Researcher: A phenylalanine sits on a helix at the heart of this site, among aliphatic and charged neighbours. The target is an AsnC/Lrp transcription regulator ligand binding domain-containing protein from the TACK group.

Target sequence: MTMKVYLGLFCKVGTPRKVLKALLNLNIPRGDIFLLFGTIDILIEFEKLKNLDEFIEKWFKPITMIGADEGLIVETLTLIVGQEGPSYAEIPFALIFVNTKPSAFEDVRRSVLAIPEVLSADHVFGPYDIVCHVRARDRVDLERVLLSIQTSGSDIQRTLTCIVKEVY

Starting minibinder: MTLDLERALRVRLDEAERSPDAHMIDLLQSIIRIFGANLPAFPDLSAEDIEDARRILRRVRRRLRRARARR

In silico complex, binder last:
């Protein structure tokens, strides 16, 4: 059995690229680091983890020590994946984090996956319930995609949208 | 499989008691909240185990708060 984890980093104002540079010196697989516009500054996908110990010892501890003397990482967000969405082979335009009413996540996830611009949607455990990976042509188009997600059912309580700047 | 998760949690709670770290405490709180809310789906931790972990985290948070205040 393997597990997937998302680690979100909230960086000290003005420092996300400084933290990113330090992350690139760790042996994180290529294509797993997202530099974002939005509330979350950096999101990292860890796939095929053996267990929680591997995540904590190999990744969480070294990463959270980055710039510790300067307080570069102010807060972290951890989402443990319950059910992975489909694979896709492009850089998403945005990541949209969704909260649903209790027990509604499965129906909501199915509904958002039916939206053509939704490349994938993972069910996660943590402060959010679903992580959507979306395509869009530009920010105006993203607003349309976001509206489609938000209106896919009355069981969506909150969304957080982060535009992907770069993927490493 | 499920036992590995319980062991990992207990090890990290013990480490947090010895050397409190804000990020680790936040991680542990998130994990415990996840399991407390989803206990029937994750039978690794009993209600007693969850409550024990909560008590440890309260103690660790208090220690961290005191350490910050001394600065």
């Amino acid at each position: 059995m393997t597990m997937k984890v998302y680690l979100g980093l909230f960086c000290k104002v003005g420092t996300p690229r400084k933290v990113l540079k330090a992350l690139l010196n760790l042996n994180i697989p290529r294509g797993d680091i997202f530099l974002l516009f939005g509330t979350i500054d950096i999101l990292i996908e860890f796939e095929k983890l053996k267990n929680l110990d591997e995540f904590i010892e190999k990744w969480f501890k070294p990463i959270t020590m980055i710039g510790a003397d300067e307080g570069l990482i102010v807060e972290t967000l951890t989402l443990i994946v319950g059910q992975e969405g489909p694979s896709y082979a492009e850089i998403p335009f945005a990541l949209i984090f969704v909260n649903t009413k209790p027990s509604a996540f499965e129906d909501v996830r199915r509904s958002v996956l039916a939206i053509p611009e939704v490349l994938s949607a993972d069910h996660v455990f943590g402060p959010y319930d679903i992580v959507c990976h979306v395509r869009a042509r530009d920010r105006v188009d993203l607003e349309r995609v976001l509206l489609s997600i938000q209106t896919s059912g009355s069981d969506i309580q909150r969304t957080l949208t982060c535009i992907v700047k770069e993927v490493y | 499989m499920t036992l590995d998760l319980e062991r990992a949690l207990r090890v990290r709670l013990d480490e947090a008691e010895r050397s409190p770290d804000a990020h680790m405490i936040d991680l542990l709180q998130s994990i415990i909240r996840i399991f407390g809310a989803n206990l029937p789906a994750f039978p690794d931790l009993s209600a007693e185990d969850i409550e024990d972990a909560r008590r440890i985290l309260r103690r660790v948070r208090r220690r961290l708060r005191r350490a910050r205040a001394r600065r």

Modeller: That phenylalanine is the target's F60. Every structure and binding outcome here is computed, with none confirmed by measurement.

Researcher: Good or bad for predicted binding: M1F/R12F/L27H in the binder?

Modeller: Very bad, with no reliable complex. L27, on the binder's second helix, lies against target F55, I56, F60 and T78, where a polar histidine probably fits poorly. R12F also removes salt bridges to target D53 and E57, and M1F alters the binder's tip, so blame is shared.

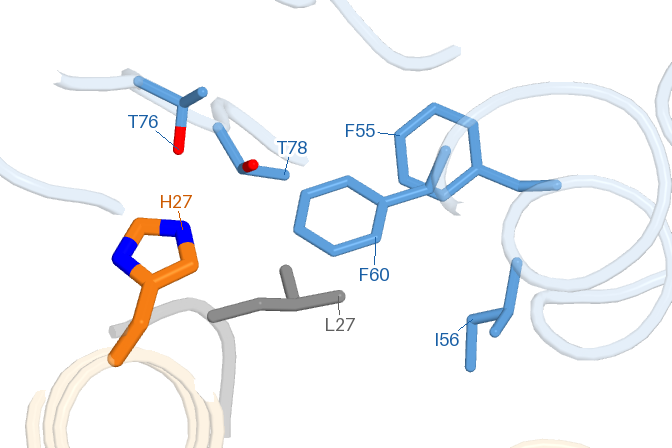
L27H by target F55, I56, F60 and T78, with the old side chain gray, the new orange and target residues blue. Here and below, any dashes link polar atoms that lie close in one sampled model; a bond that most other predictions lack is treated as absent in the text.

Researcher: Is complex formation favoured or disfavoured by L5R/E15D/M24V?

Modeller: Strongly disfavoured, with no dependable placement predicted. L5R puts charge where leucine meets target L52. The shorter aspartate may miss E15's salt bridge to target K61, and valine may not reach target F60 as M24 does.

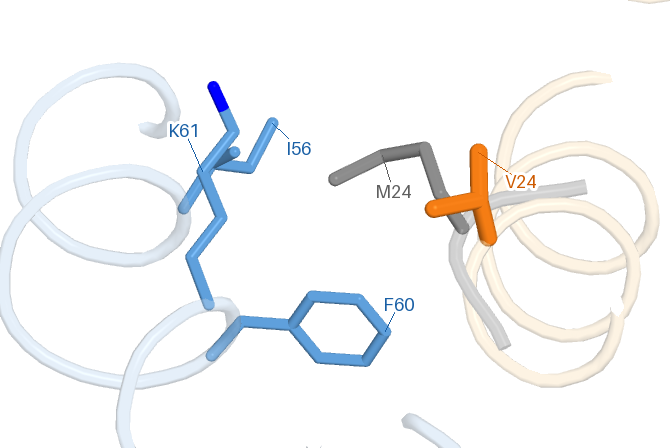
M24V near target I56, F60 and K61.

Researcher: Is R12Y/A22R/F35M likely to hurt the interaction?

Modeller: No, it is predicted to help. On the first helix, Y12 gives up arginine's salt bridges but rests against target D53, I56 and E57, hydrogen bonds to E57, and no longer puts positive charge beside K61. R22 reaches the backbone of target I73, which alanine does not, while M35 makes no lasting contact. Binder R7 also gains a salt bridge to target D53. No single change can claim the credit, and all three carry forward.

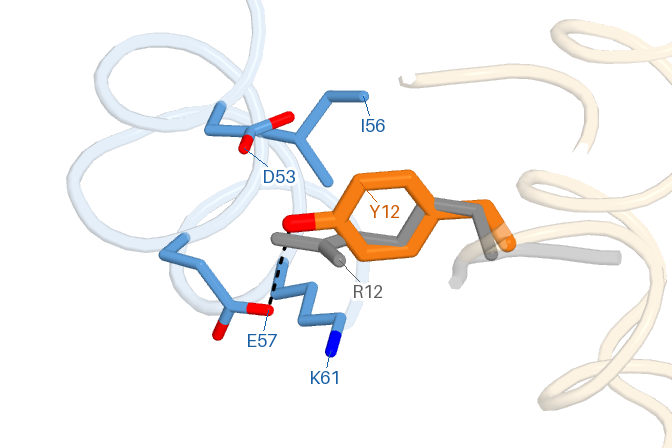
R12Y beside target D53, I56, E57 and K61.

Researcher: Should M24L/L27K/I34M be avoided?

Modeller: Yes, predicted binding drops sharply against the best design so far, leaving no trustworthy complex. Lysine at 27 would bury a charge among target I56, F60 and T78, my main suspect. The milder changes reshape contacts with target F60 at position 24, and F125 and G126 at position 34.

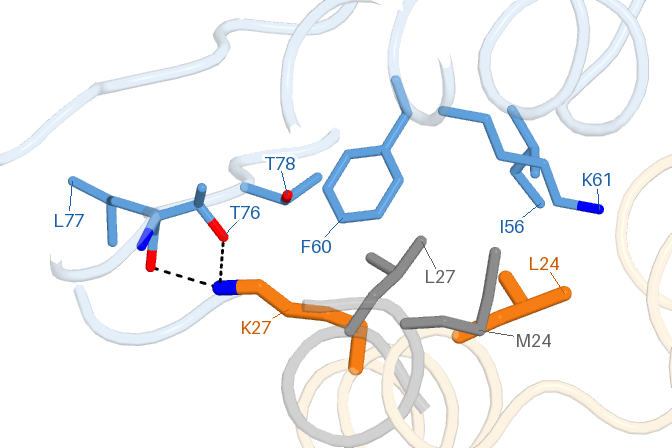
L27K and M24L near target I56, F60, K61 and T78.

Researcher: What happens to affinity with A8E/R22Q/I34L?

Modeller: Predicted affinity falls steeply, and the binder finds no settled position. A8 sits against target L52, close to D53, so glutamate may be both too large and wrongly charged. R22's hydrogen bond to the target backbone and I34's fit against target F125 are also at risk.

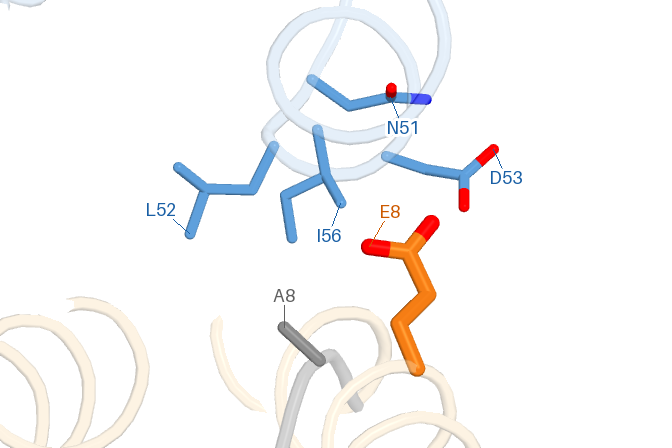
A8E near target N51, L52, D53 and I56.

Researcher: What would you anticipate from D4F/Y12M/H23W?

Modeller: A large predicted decline, without a credible binding mode. H23 nestles among target F60, T64 and I73, where tryptophan may be too bulky. Methionine cannot reproduce Y12's hydrogen bond to target E57, and D4F puts a greasy ring beside target M3 and N51.

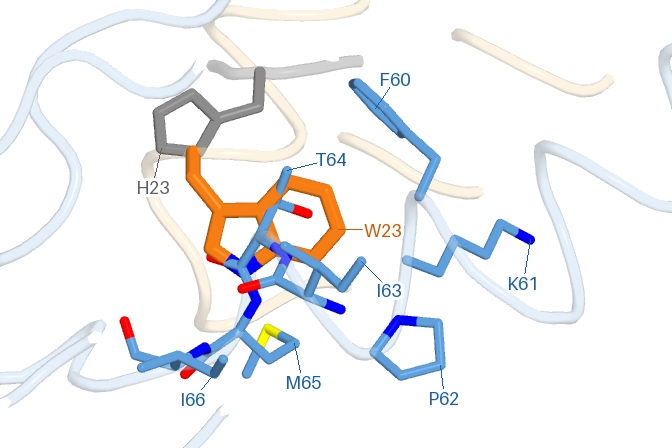
H23W, laid onto the earlier design's pose, near target F60, K61 and T64.

Researcher: Good or bad for binding: R7K/H23M/L27A?

Modeller: Very bad in the prediction, and the new contacts are uncertain. Alanine at 27 would leave a hollow over target I56 and F60, while H23M trades a ring for a flexible chain and loses the hydrogen bond to target I73. R7K keeps the charge that pairs with target D53, so it seems the mildest.

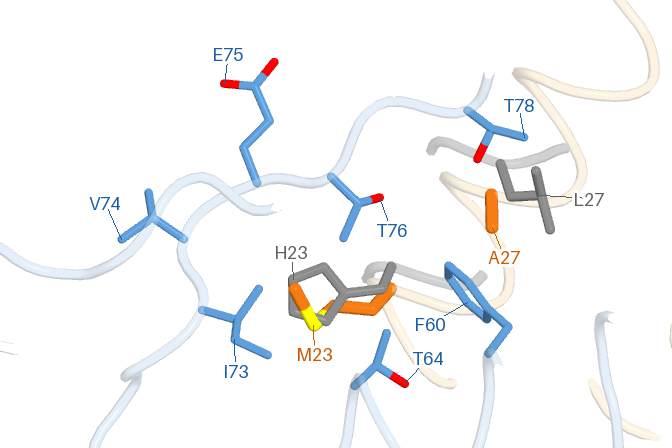
H23M and L27A near target F60, T64, I73 and T78.

Researcher: Is complex formation favoured by E15D/L27R/I34A?

Modeller: It is heavily disfavoured, with no convincing complex predicted. Arginine brings charge into L27's hydrophobic seat, alanine strips away most of I34's contact surface for target F125, and aspartate shortens the reach toward target K61. Any of these could contribute.

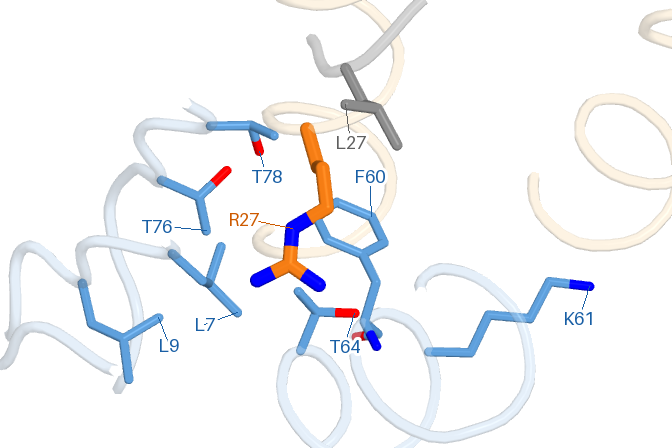
L27R, laid onto the earlier design's pose, near target F60, T76 and T78.

Researcher: Would M1P/H23L/M24R hurt the interaction?

Modeller: Yes, probably severely, and no clear arrangement emerges. M24 touches target F60 and K61, so arginine there would face another positive charge. Leucine lacks H23's ring and hydrogen bond, and proline offers less reach than binder M1 toward target I80 and F125.

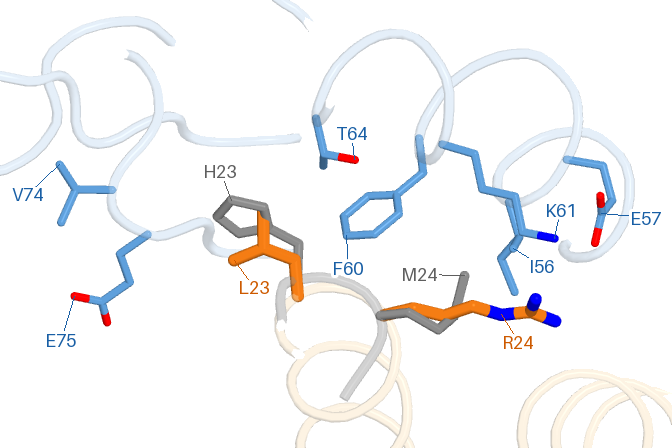
H23L and M24R near target E57, F60, K61 and T64.

Researcher: Should H23F/I31L/G36A be avoided?

Modeller: No, it boosts predicted binding and becomes the best design so far. F23 loses histidine's hydrogen bond but keeps target F60, T64 and I73 and extends to E75 and T76, suggesting that a flat, nonpolar ring suits this spot. L31 settles against target L52, which isoleucine only grazes. A36 has no steady target contact, though alanine generally stabilises helices better than glycine. Their separate contributions are unknown.

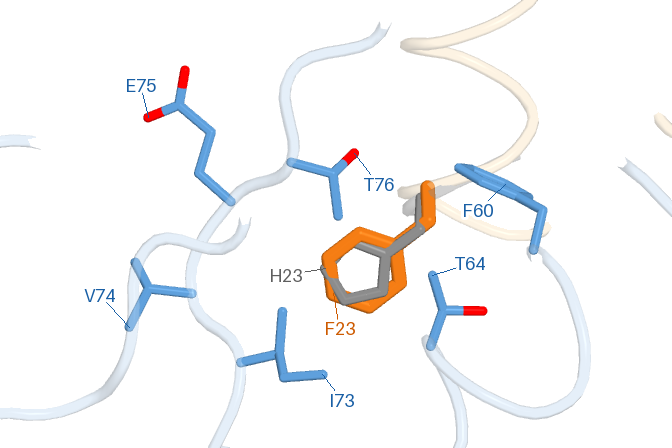
H23F among target F60, T64, I73, E75 and T76.

Researcher: What happens to affinity with V11R/R33D/A47P?

Modeller: Predicted affinity falls. R11 forms salt bridges with target D53 and E57, where valine makes no steady contact, so the contacts don't explain the loss. Neither position 33 nor 47 engages the target. Proline may disturb the binder's third helix, but that is an inference.

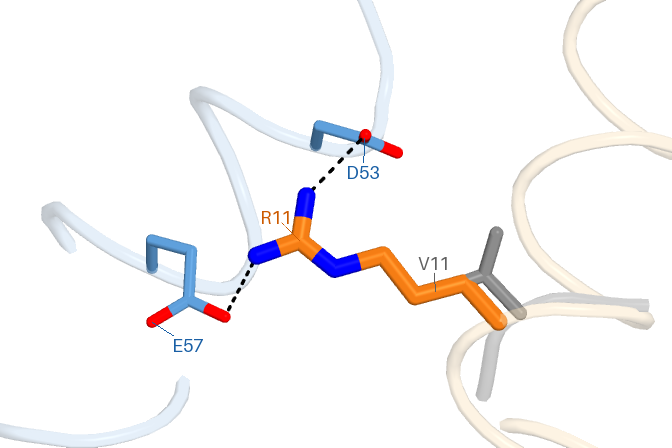
V11R beside target D53 and E57.

Researcher: What outcome do you expect from M1W/Y12K/R22Y?

Modeller: A large predicted decline. K12 forms salt bridges with target D53 and E57, but loses tyrosine's ring and brings positive charge near target K61. Y22 gives up arginine's hydrogen bond, now to the backbone of target V74, while W1 keeps methionine's contact with target F125. New salt bridges apparently don't offset these losses.

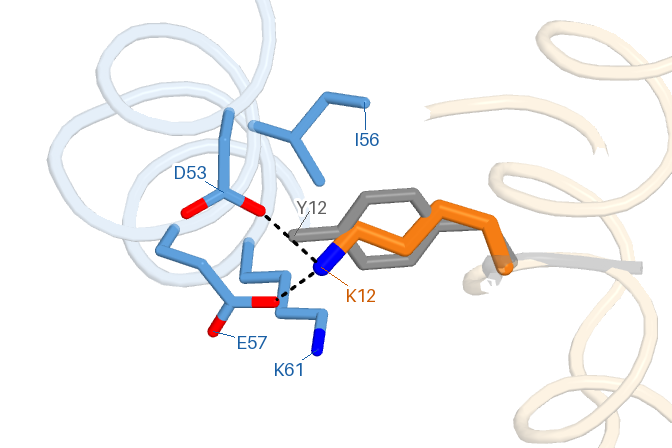
Y12K beside target D53, I56, E57 and K61.

Researcher: Good or bad for binding: E15Q/R22N/L31M?

Modeller: Very bad, with no secure placement predicted. Glutamine would relieve E15's repulsion from target E57 but forfeit its salt bridge to K61. Asparagine may be too short to reach the target backbone as R22 does, and methionine may fit target L52 less snugly than L31.

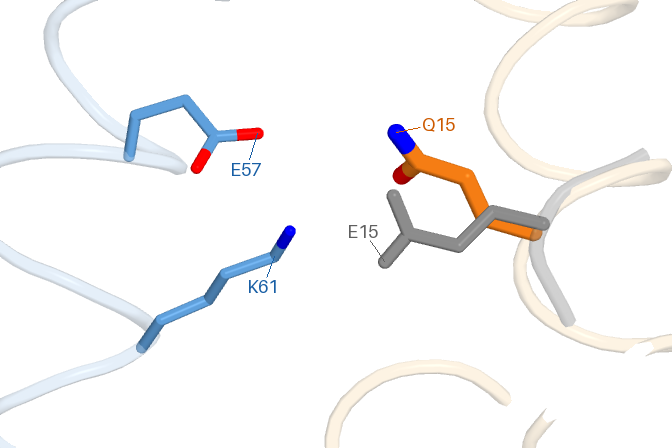
E15Q, laid onto the earlier design's pose, near target E57 and K61.

Researcher: Is complex formation favoured or disfavoured by V11R/S30T/R33D?

Modeller: Favoured in the prediction, so these changes carry forward. R11 again pairs with target D53 and E57. T30, like serine, only brushes target T78, G126 and P127, and D33 makes no steady contact. The earlier mutant with V11R/R33D had A47P instead of S30T, so the reversal could reflect dropping proline, adding threonine, or both.

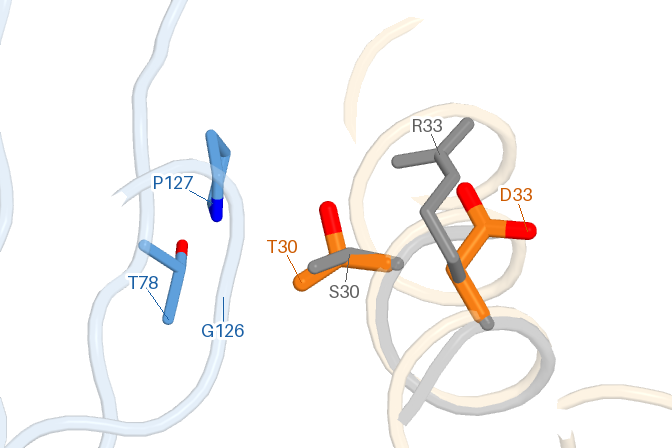
S30T and R33D, with target T78, G126 and P127.

Researcher: Is P40E/A41S/A47P likely to hurt the interaction?

Modeller: Yes, it likely does. None of these positions touches the target steadily, before or after. Elsewhere, binder L5 shifts from target I80 to L52. Both mutants containing A47P lose ground, which fits a disturbed third helix without proving it.

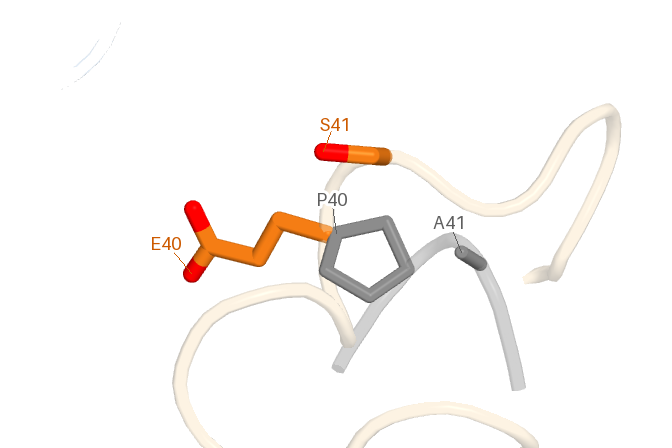
P40E and A41S, with no target residue close enough to draw.

Researcher: Should T2F/P40E/L64V be avoided?

Modeller: Yes, predicted binding drops. These positions also lack steady target contacts, old or new, although binder L5 again loses target I80. The contacts explain little; replacing P40, or putting helix-disfavouring valine in the third helix, may alter the binder's own shape.

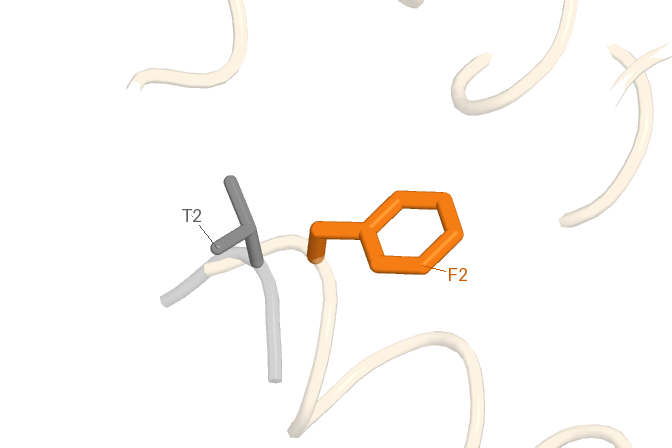
T2F, with no target residue close enough to draw.

Researcher: What happens to affinity with Y12N/F23I/L27A?

Modeller: Predicted affinity plunges, and no reliable complex remains. All three side chains shrink: Y12 loses its ring over target I56 and E57, F23 its ring by F60 and T64, and L27 its bulk against I56, F60 and T78. Together they probably hollow out the interface.

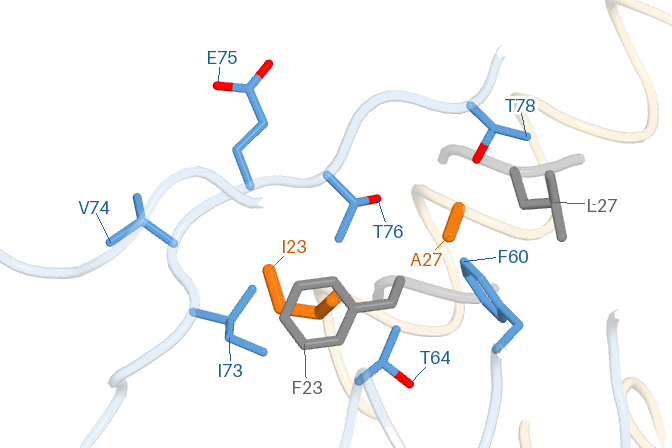
F23I and L27A near target F60, T64, I73 and T78.

Researcher: Which design comes out best overall?

Modeller: The one combining R12Y/A22R/F35M, H23F/I31L/G36A and V11R/S30T/R33D. It is predicted to bind far better than the start, with a confidently modelled interface.

Its sequence: MTLDLERALRRYLDEAERSPDRFMIDLLQTLIDIMAANLPAFPDLSAEDIEDARRILRRVRRRLRRARARR

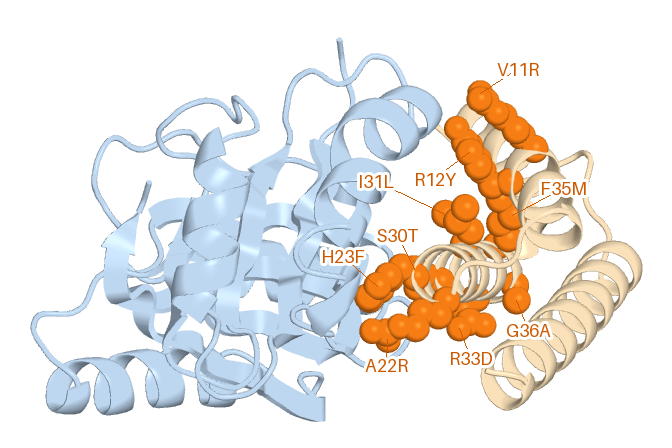
The final complex, with the target pale blue, the binder pale orange and side chains that differ from the start as orange spheres.

Researcher: So what does this target want from a binder?

Modeller: The predictions favor a hydrophobic centre around target I56 and F60, built from binder F23, M24 and L27. Beside it, small A8 and aliphatic L31 cover target L52, and I34 meets F125. At the rim, they favor Y12 against target I56 and E57, R11 paired with D53 and E57, E15 paired with K61, and a long hydrogen-bond donor, R22, reaching the backbone of I73 and V74.

They disfavor mutants with polar, charged or tiny side chains at 27, tryptophan or non-aromatic residues at 23, a lost ring at 12, or proline at 47. Because changes always come in groups, each of these preferences remains an inference.